Scientist: The starting design is a nanobody against a HEAT repeat domain-containing protein from Actinomycetes, with each chain numbered sequentially.

Target: MVGCALYGDGDWRQSQQLYLALLDHDDHQVQALAATCLGHLARVHRRLDEDRVVVALRQARRRPHVRGTATDALEDIELFLHPRRARWRGRLWRLVRPWTWF

Nanobody: QVQLQESGGGLVQPGGSLRLSCAASGLTGDILLMSWYRQAPGKERELVATTAADNGGTQYADSVKGRFTISRDNAKNTVSLQMNSLKPEDTAVYYCNLFLEYGDSYKTYWGQGTQVTVSS

This is the structural model for those sequences.
């Protein structure tokens, strides 16, 4: 499968722009890969235009073929751009864990 | 109007080589991505190779890595796929795909396909 290294060690902004555009590609597999690659930017660069990317991923998540990868990408953004907030939510999540069995 | 013309398909024996070519005409936007897909009988279409149109890199499906090479000629708006060490499982219809930017919108164009058959 095509990976996320099309622009290699280039500027994260250029990669971000391409991946945002690819969410509108005709191929559902490319759309799903684009969502994964947006999350990858958070993992690798710890930087992205969060306002634009989060909005785009939430919209893409409404499509069944992108929902899984978009959800994973949103979790990556939280984990890698907001690690203190993610740890706090993880602790709260464990305290209320029995109610989330559904 | 944008038109894609694929060529270079045919019948070849295992271990042989083919070079596919896709020429684009009528472009009114910027090409962002050039790709080759394939679809074998009874299977879903799969991405084989892709390249960004500018200084970007290339990516390949694991099943073809090391055997296939995607290349582009931006002056002629042509993308090619050199296929070496062909195997029967490479038998498929191969499609050229272009992803273009028109101002603030995007469009995807598909070629009609060219048949590649690898058979002894």
């Amino acid at each position: 499968m095509v990976g996320c290294a099309l622009y290699g060690d280039g500027d994260w902004r250029q990669s971000q722009q391409l991946y945002l555009a690819l969410l509108d590609h005709d191929d559902h597999q490319v759309q799903a890969l684009a969502a994964t690659c947006l999350g990858h930017l958070a993992r690798v660069h710890r930087r992205l235009d969060e306002d634009r990317v989060v909005v785009a991923l939430r919209q893409a998540r409404r499509r069944p073929h992108v929902r899984g990868t978009a959800t994973d990408a949103l979790e990556d953004i939280e984990l890698f751009l907001h690690p203190r907030r993610a740890r706090w939510r993880g602790r709260l999540w464990r305290l209320v864990r029995p109610w989330t069995w559904f | 109007q944008v038109q894609l013309q694929e060529s270079g398909g045919g019948l070849v024996q295992p271990g042989g080589s083919l070079r596919l070519s896709c020429a684009a005409s009528g472009l009114t936007g910027d090409i962002l991505l050039m790709s080759w897909y394939r679809q074998a009988p009874g299977k879903e279409r799969e991405l084989v190779a892709t390249t960004a149109a500018d200084n970007g890199g290339t990516q390949y499906a694991d099943s073809v890595k090391g055997r296939f090479t995607i290349s582009r000629d931006n002056a002629k708006n042509t993308v090619s796929l050199q296929m070496n060490s062909l195997k029967p499982e490479d038998t498929a219809v191969y499609y050229c795909n272009l992803f273009l930017e028109y101002g603030d919108s995007y469009k995807t164009y598909w070629g009609q396909g060219t048949q590649v058959t690898v058979s002894s």

How does it sit?

Colleague: It has no reliable placement on the target, so its contacts are uncertain. All structures and binding effects here are computed, not measured.

Scientist: What about the mutant with Gly56Met in the nanobody's CDR2 and Phe99Gln in CDR3?

Colleague: Neither original residue has a known partner. Predicted affinity falls and the pose stays uncertain, so the start remains the current lead.

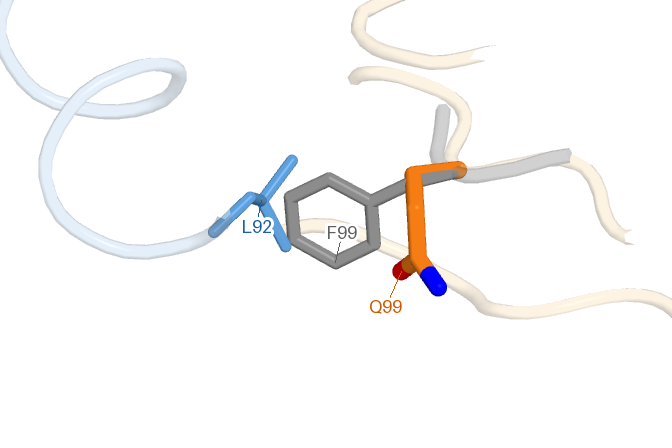
Phe99Gln near target Leu92, with the old binder overlaid on the new pose; close-ups show old side chains gray, new ones orange and target residues blue. The close-ups each come from a single predicted structure, whose polar contacts are dashed; the text counts only contacts that most of the models share.

Scientist: And Phe99Asp alone?

Colleague: Trading that aromatic ring for a negative charge is expected to reduce affinity. There is still no dependable interface to explain why.

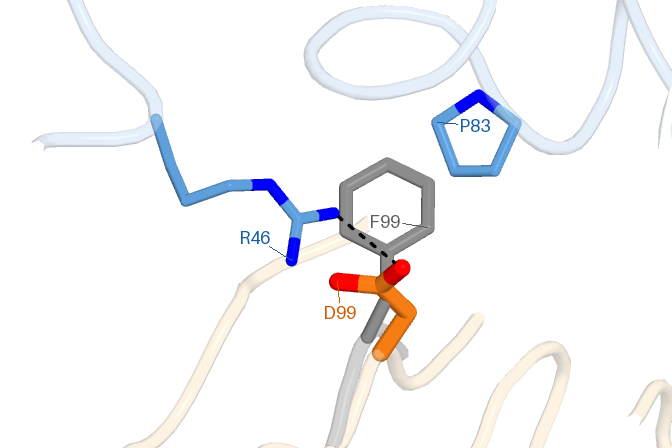
Phe99Asp near target Arg46 and Pro83, with the old binder overlaid.

Scientist: What does Gly57Leu do in CDR2?

Colleague: The glycine's contacts are unknown, and the predicted effect is negative. Leucine adds bulk and restricts the backbone, but the placement remains unresolved.

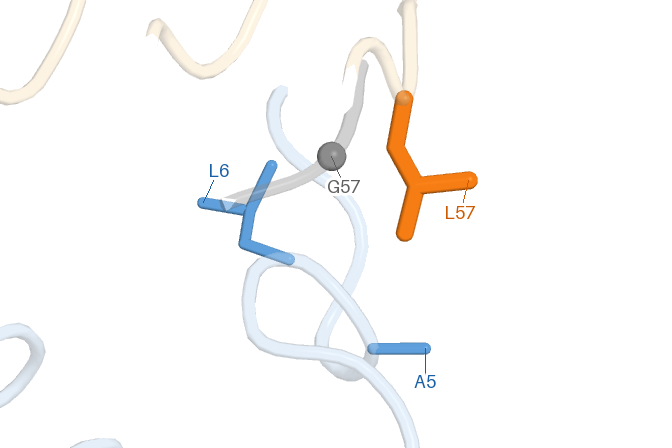
Gly57Leu near target Ala5 and Leu6.

Scientist: Suppose Gly56Ile comes with Phe99Leu?

Colleague: Putting branched hydrophobic side chains at these unplaced positions is predicted to be harmful. No clear pose emerges, and their effects can't be separated.

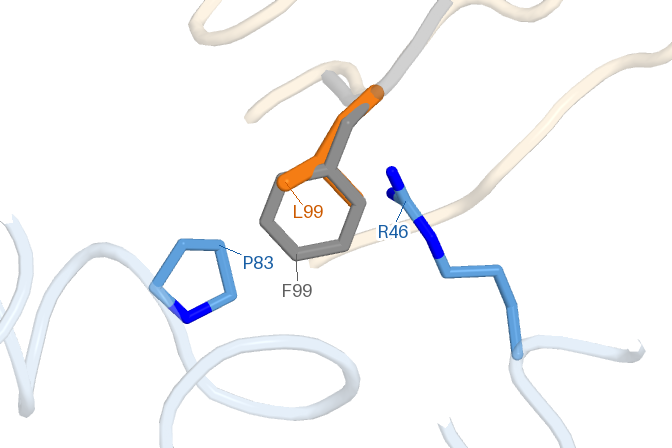
Phe99Leu near target Arg46 and Pro83, with the old binder overlaid.

Scientist: How about Leu33Tyr in CDR1 with Tyr106Gly in CDR3?

Colleague: One loop gains a ring and the other loses one, both without established contacts. Predicted affinity drops, and the nanobody still doesn't settle.

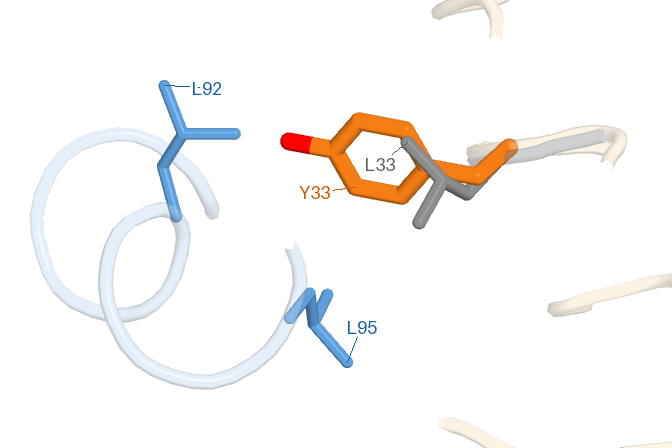
Leu33Tyr near target Leu92 and Leu95, with the old binder overlaid.

Scientist: And Tyr106Phe?

Colleague: That removes only a hydroxyl with no known partner. The predicted effect is negative, though the uncertain pose gives no grounds to blame a lost hydrogen bond.

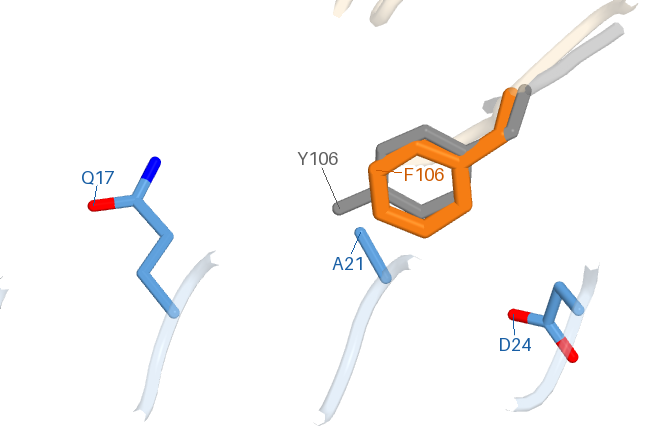
Tyr106Phe near target Gln17, Ala21 and Asp24.

Scientist: What happens with Gly57Ala and Phe99Tyr?

Colleague: They add a methyl and a hydroxyl where contacts are undefined. The pair is expected to reduce affinity, and the placement is still doubtful.

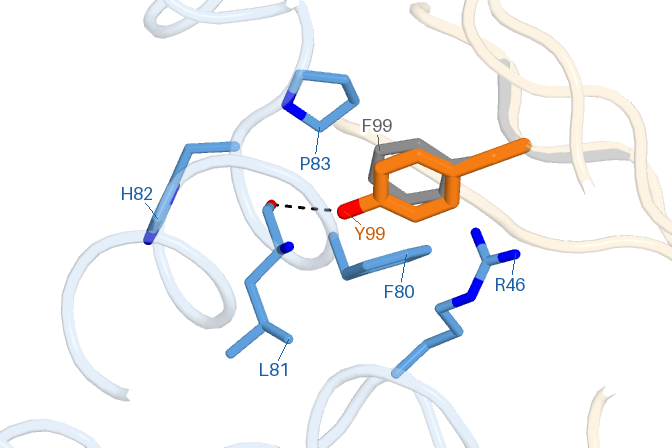
Phe99Tyr near target Arg46 and Phe80 through Pro83, with the old binder overlaid.

Scientist: And Phe99Asn with Tyr106Leu?

Colleague: Replacing both CDR3 rings, neither reliably placed, is predicted to be harmful. The model offers no trustworthy contacts to account for it.

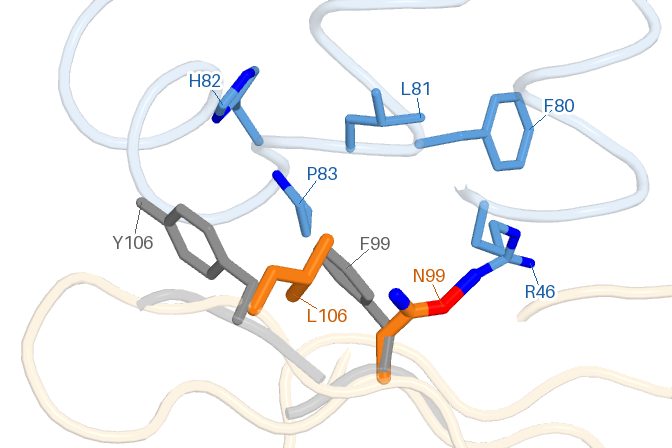
Phe99Asn and Tyr106Leu near target Arg46 and Phe80 through Pro83, with the old binder overlaid.

Scientist: What about Gly56Asn with Asn97Arg, at the base of CDR3?

Colleague: Neither old residue has an identifiable partner. With an added amide and positive charge, predicted affinity falls and the pose stays unsettled. The start is still the current lead.

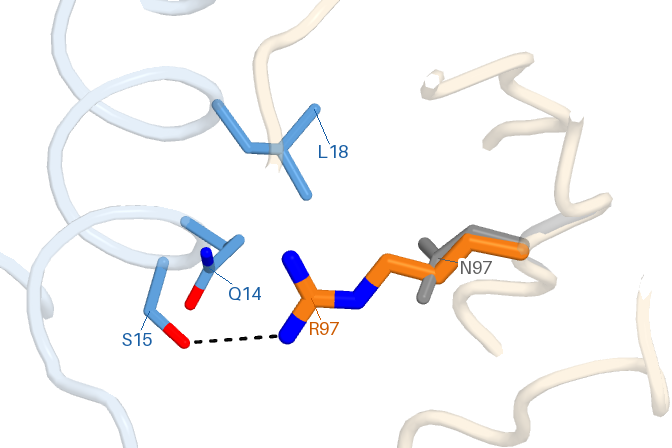
Asn97Arg near target Gln14, Ser15 and Leu18, with the old binder overlaid.

Scientist: How do Ala52Thr in CDR2 and Glu101Gln in CDR3 fare?

Colleague: The original contacts are again unknown. Predicted affinity rises, and this mutant becomes the current lead. It has a credible pose, with Thr52 brushing target Tyr7 and Leu18, while Gln101 makes no lasting contact. Threonine may fill a little space, and removing a negative charge may suit a site with several aspartates, but neither swap can be credited alone.

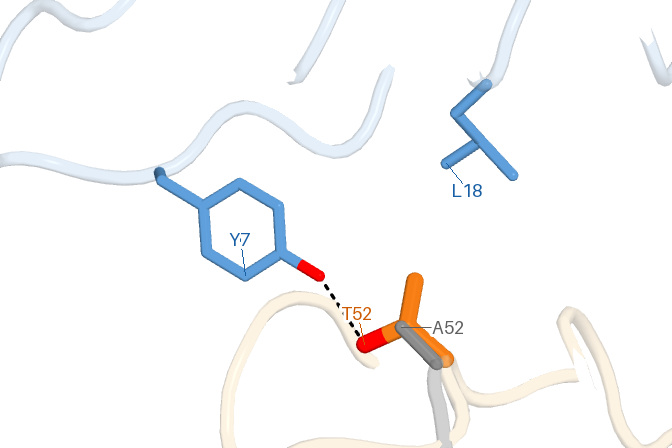
Ala52Thr near target Tyr7 and Leu18.

Scientist: On that design, what does Asp54Ile do?

Colleague: Asp54, in CDR2, hydrogen-bonds to target Tyr7 and Gln14 and rests against Tyr7. The swap is expected to enhance affinity greatly, and it is carried forward. Ile54 only grazes target Gln14 and Leu18, but the interface shifts. The nanobody's framework Leu47 now lies against target Gln29 and forms a backbone hydrogen bond with it, and Thr52 meets target Leu6. The nanobody's Thr108 loses a hydrogen bond to the backbone of target Asp26. Removing a charge near a partly hydrophobic patch probably allows a better overall fit.

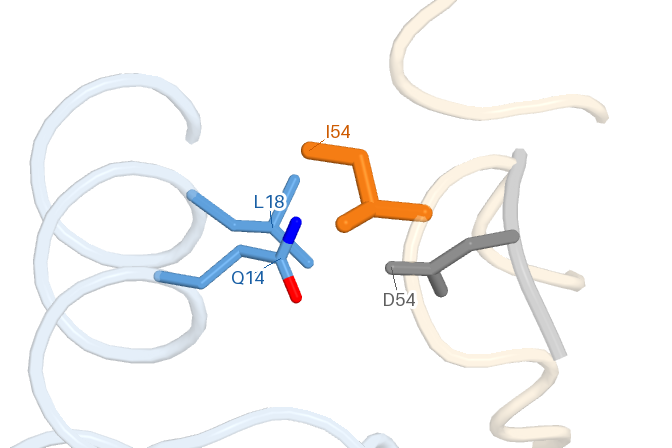
Asp54Ile near target Gln14 and Leu18, with the old binder overlaid.

Scientist: What about Lys107Glu in CDR3?

Colleague: Lys107 has no consistent contact with the target. Reversing its charge is predicted to be harmful, so the current lead stands. Glu107 finds no partner either, and the nanobody's Leu47 and Gln59 lose contact with target Met1. Repulsion from target Asp24, Asp26 and Asp27 is plausible, but no direct contact explains the result.

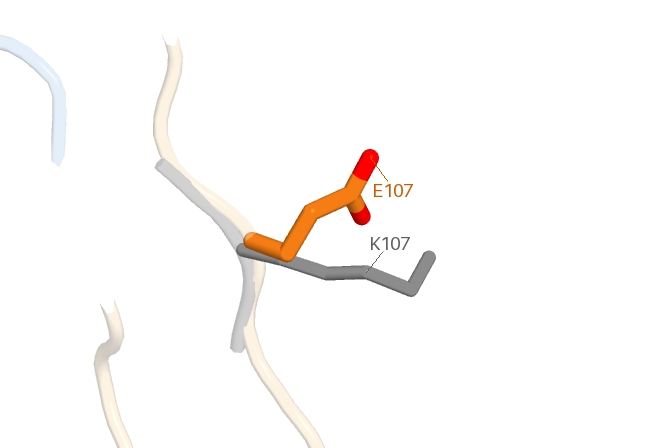
Lys107Glu, with no target residue close enough to draw.

Scientist: And Asn55Lys in CDR2 with Thr108Ser in CDR3?

Colleague: Asn55 sits against target Gly8. Thr108 touches target His25 and Asp26 and hydrogen-bonds to Asp26. The predicted effect is positive, making this mutant the current lead. Lys55 forms a backbone-to-backbone hydrogen bond with target Asp9. Ser108 keeps the bond to Asp26, and the nanobody's framework Trp110 gains one to the same residue. The smaller serine may let Trp110 approach, and lysine may suit the acidic surroundings, although no salt bridge appears for it. Either swap could be responsible.

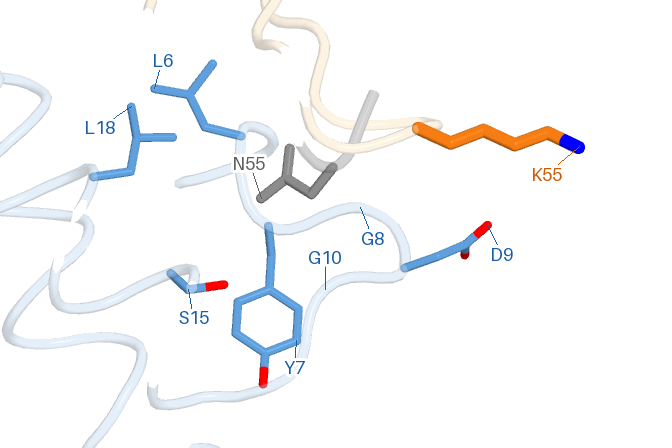
Asn55Lys near target Leu6 through Gly10, Ser15 and Leu18.

Scientist: What follows from Ile54Val with Ser108His?

Colleague: In the current lead, Ile54 nestles against target Gly8 and Ser108 bonds to target Asp26. Predicted affinity falls sharply, so neither swap is kept. Val54 loses dependable contact, while His108 lies against target His25 and Asp26 and bonds to the Asp26 backbone. The framework also loses its Tyr37 hydrogen bond and Arg45 salt bridge to target Asp27, along with Arg45's backbone hydrogen bond to target Gln29. Valine may be too short, or histidine's bulk may displace the framework.

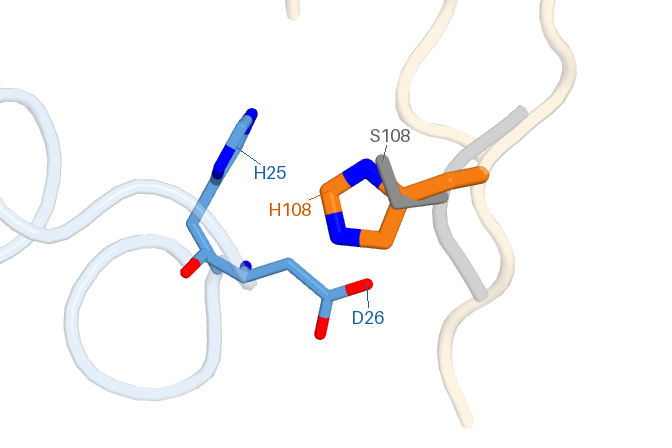
Ser108His near target His25 and Asp26.

Scientist: How about Gly57Ala alone?

Colleague: Gly57 now skims the target loop from Ala5 to Gly8. The predicted effect is strongly negative, and the current lead is unchanged. Ala57 presses against target Leu6, but the nanobody's neighboring Thr58 loses its backbone-to-backbone hydrogen bond with target Ala5. Even a methyl seems to hold the two backbones apart, or to disfavor a conformation that glycine allows.

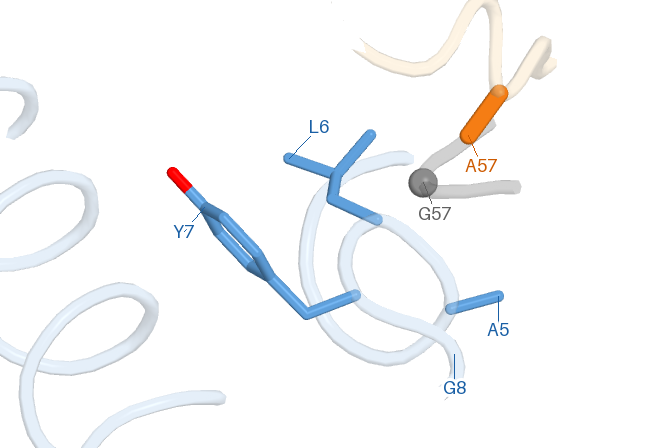
Gly57Ala near target Ala5, Leu6, Tyr7 and Gly8.

Scientist: And Gly57Ala together with Tyr102Glu in CDR3?

Colleague: Gly57 lightly touches that same loop, and Tyr102 has no persistent partner. The pair is expected to reduce affinity substantially and is not kept. Ala57 again meets target Leu6, Glu102 stays unengaged, and Thr52 gains contact with target Tyr7. However, the nanobody loses Leu33's contact with target Val30, Arg45's salt bridge with target Asp27 and Leu47's backbone hydrogen bond with target Gln29. Gly57Ala alone already causes a large predicted loss, so the glutamate's share is unclear.

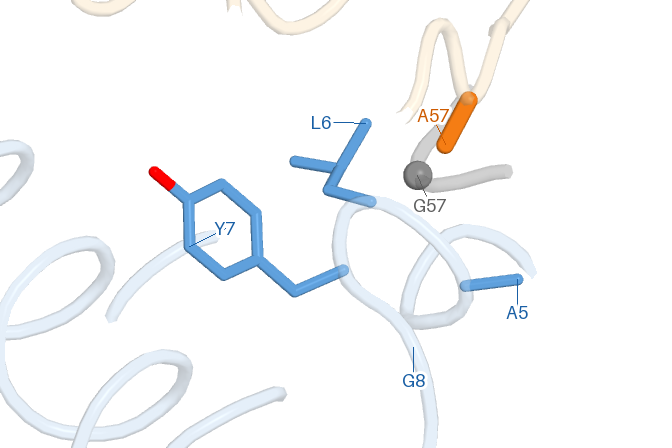
Gly57Ala, in the double mutant, near target Ala5, Leu6, Tyr7 and Gly8.

Scientist: Which design comes out best?

Colleague: The one carrying Ala52Thr, Asp54Ile, Asn55Lys, Glu101Gln and Thr108Ser. Its interface is modelled confidently, and its predicted affinity is far above the start's.

Its sequence: QVQLQESGGGLVQPGGSLRLSCAASGLTGDILLMSWYRQAPGKERELVATTTAIKGGTQYADSVKGRFTISRDNAKNTVSLQMNSLKPEDTAVYYCNLFLQYGDSYKSYWGQGTQVTVSS

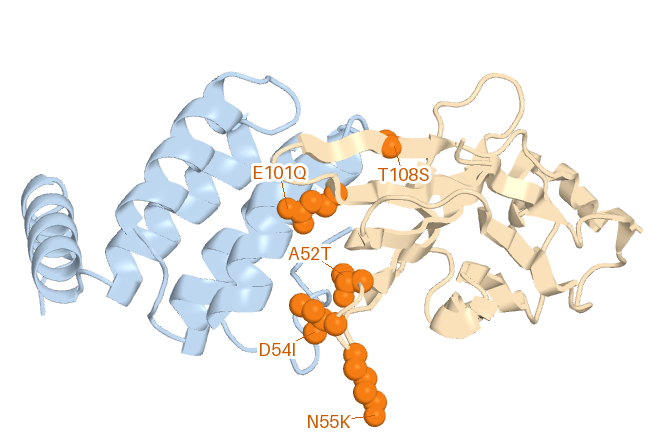
The whole final complex, with the target pale blue, the binder pale orange and side chains that differ from the start as orange spheres.

Scientist: So what does this target want from a binder?

Colleague: The predictions favor a CDR2 that fits closely along the target's N-terminal loop. The nanobody's Lys55 and Thr58 pair their backbones with target Asp9 and Ala5, and Gln59 bonds to the backbone of target Gly3 and Ala5. That fit appears to need glycine at 57, and it favors hydrophobic isoleucine over aspartate at 54, with Thr52 against target Leu6 and Leu18.

The target's helical surface takes hydrophobic and aromatic side chains. The nanobody's Leu33 covers target Leu22 and Val30, Phe99 covers Ala21, Leu22, Asp24 and His25, and Tyr106 covers Ala21 and Asp24.

The target's acidic loop takes hydrogen-bond donors and a positive charge. The nanobody's Asn97 meets target His25, Ser108 and Trp110 meet Asp26, and Tyr37 and Arg45 meet Asp27, while Arg45 and Leu47 also hold Gln29.

The predictions argue against any added bulk at 57, negative charge at 54 or 107, and valine at 54 combined with histidine at 108. A new local contact appears to be worth little if it costs the backbone pairing or the framework's hold on target Asp27 and Gln29.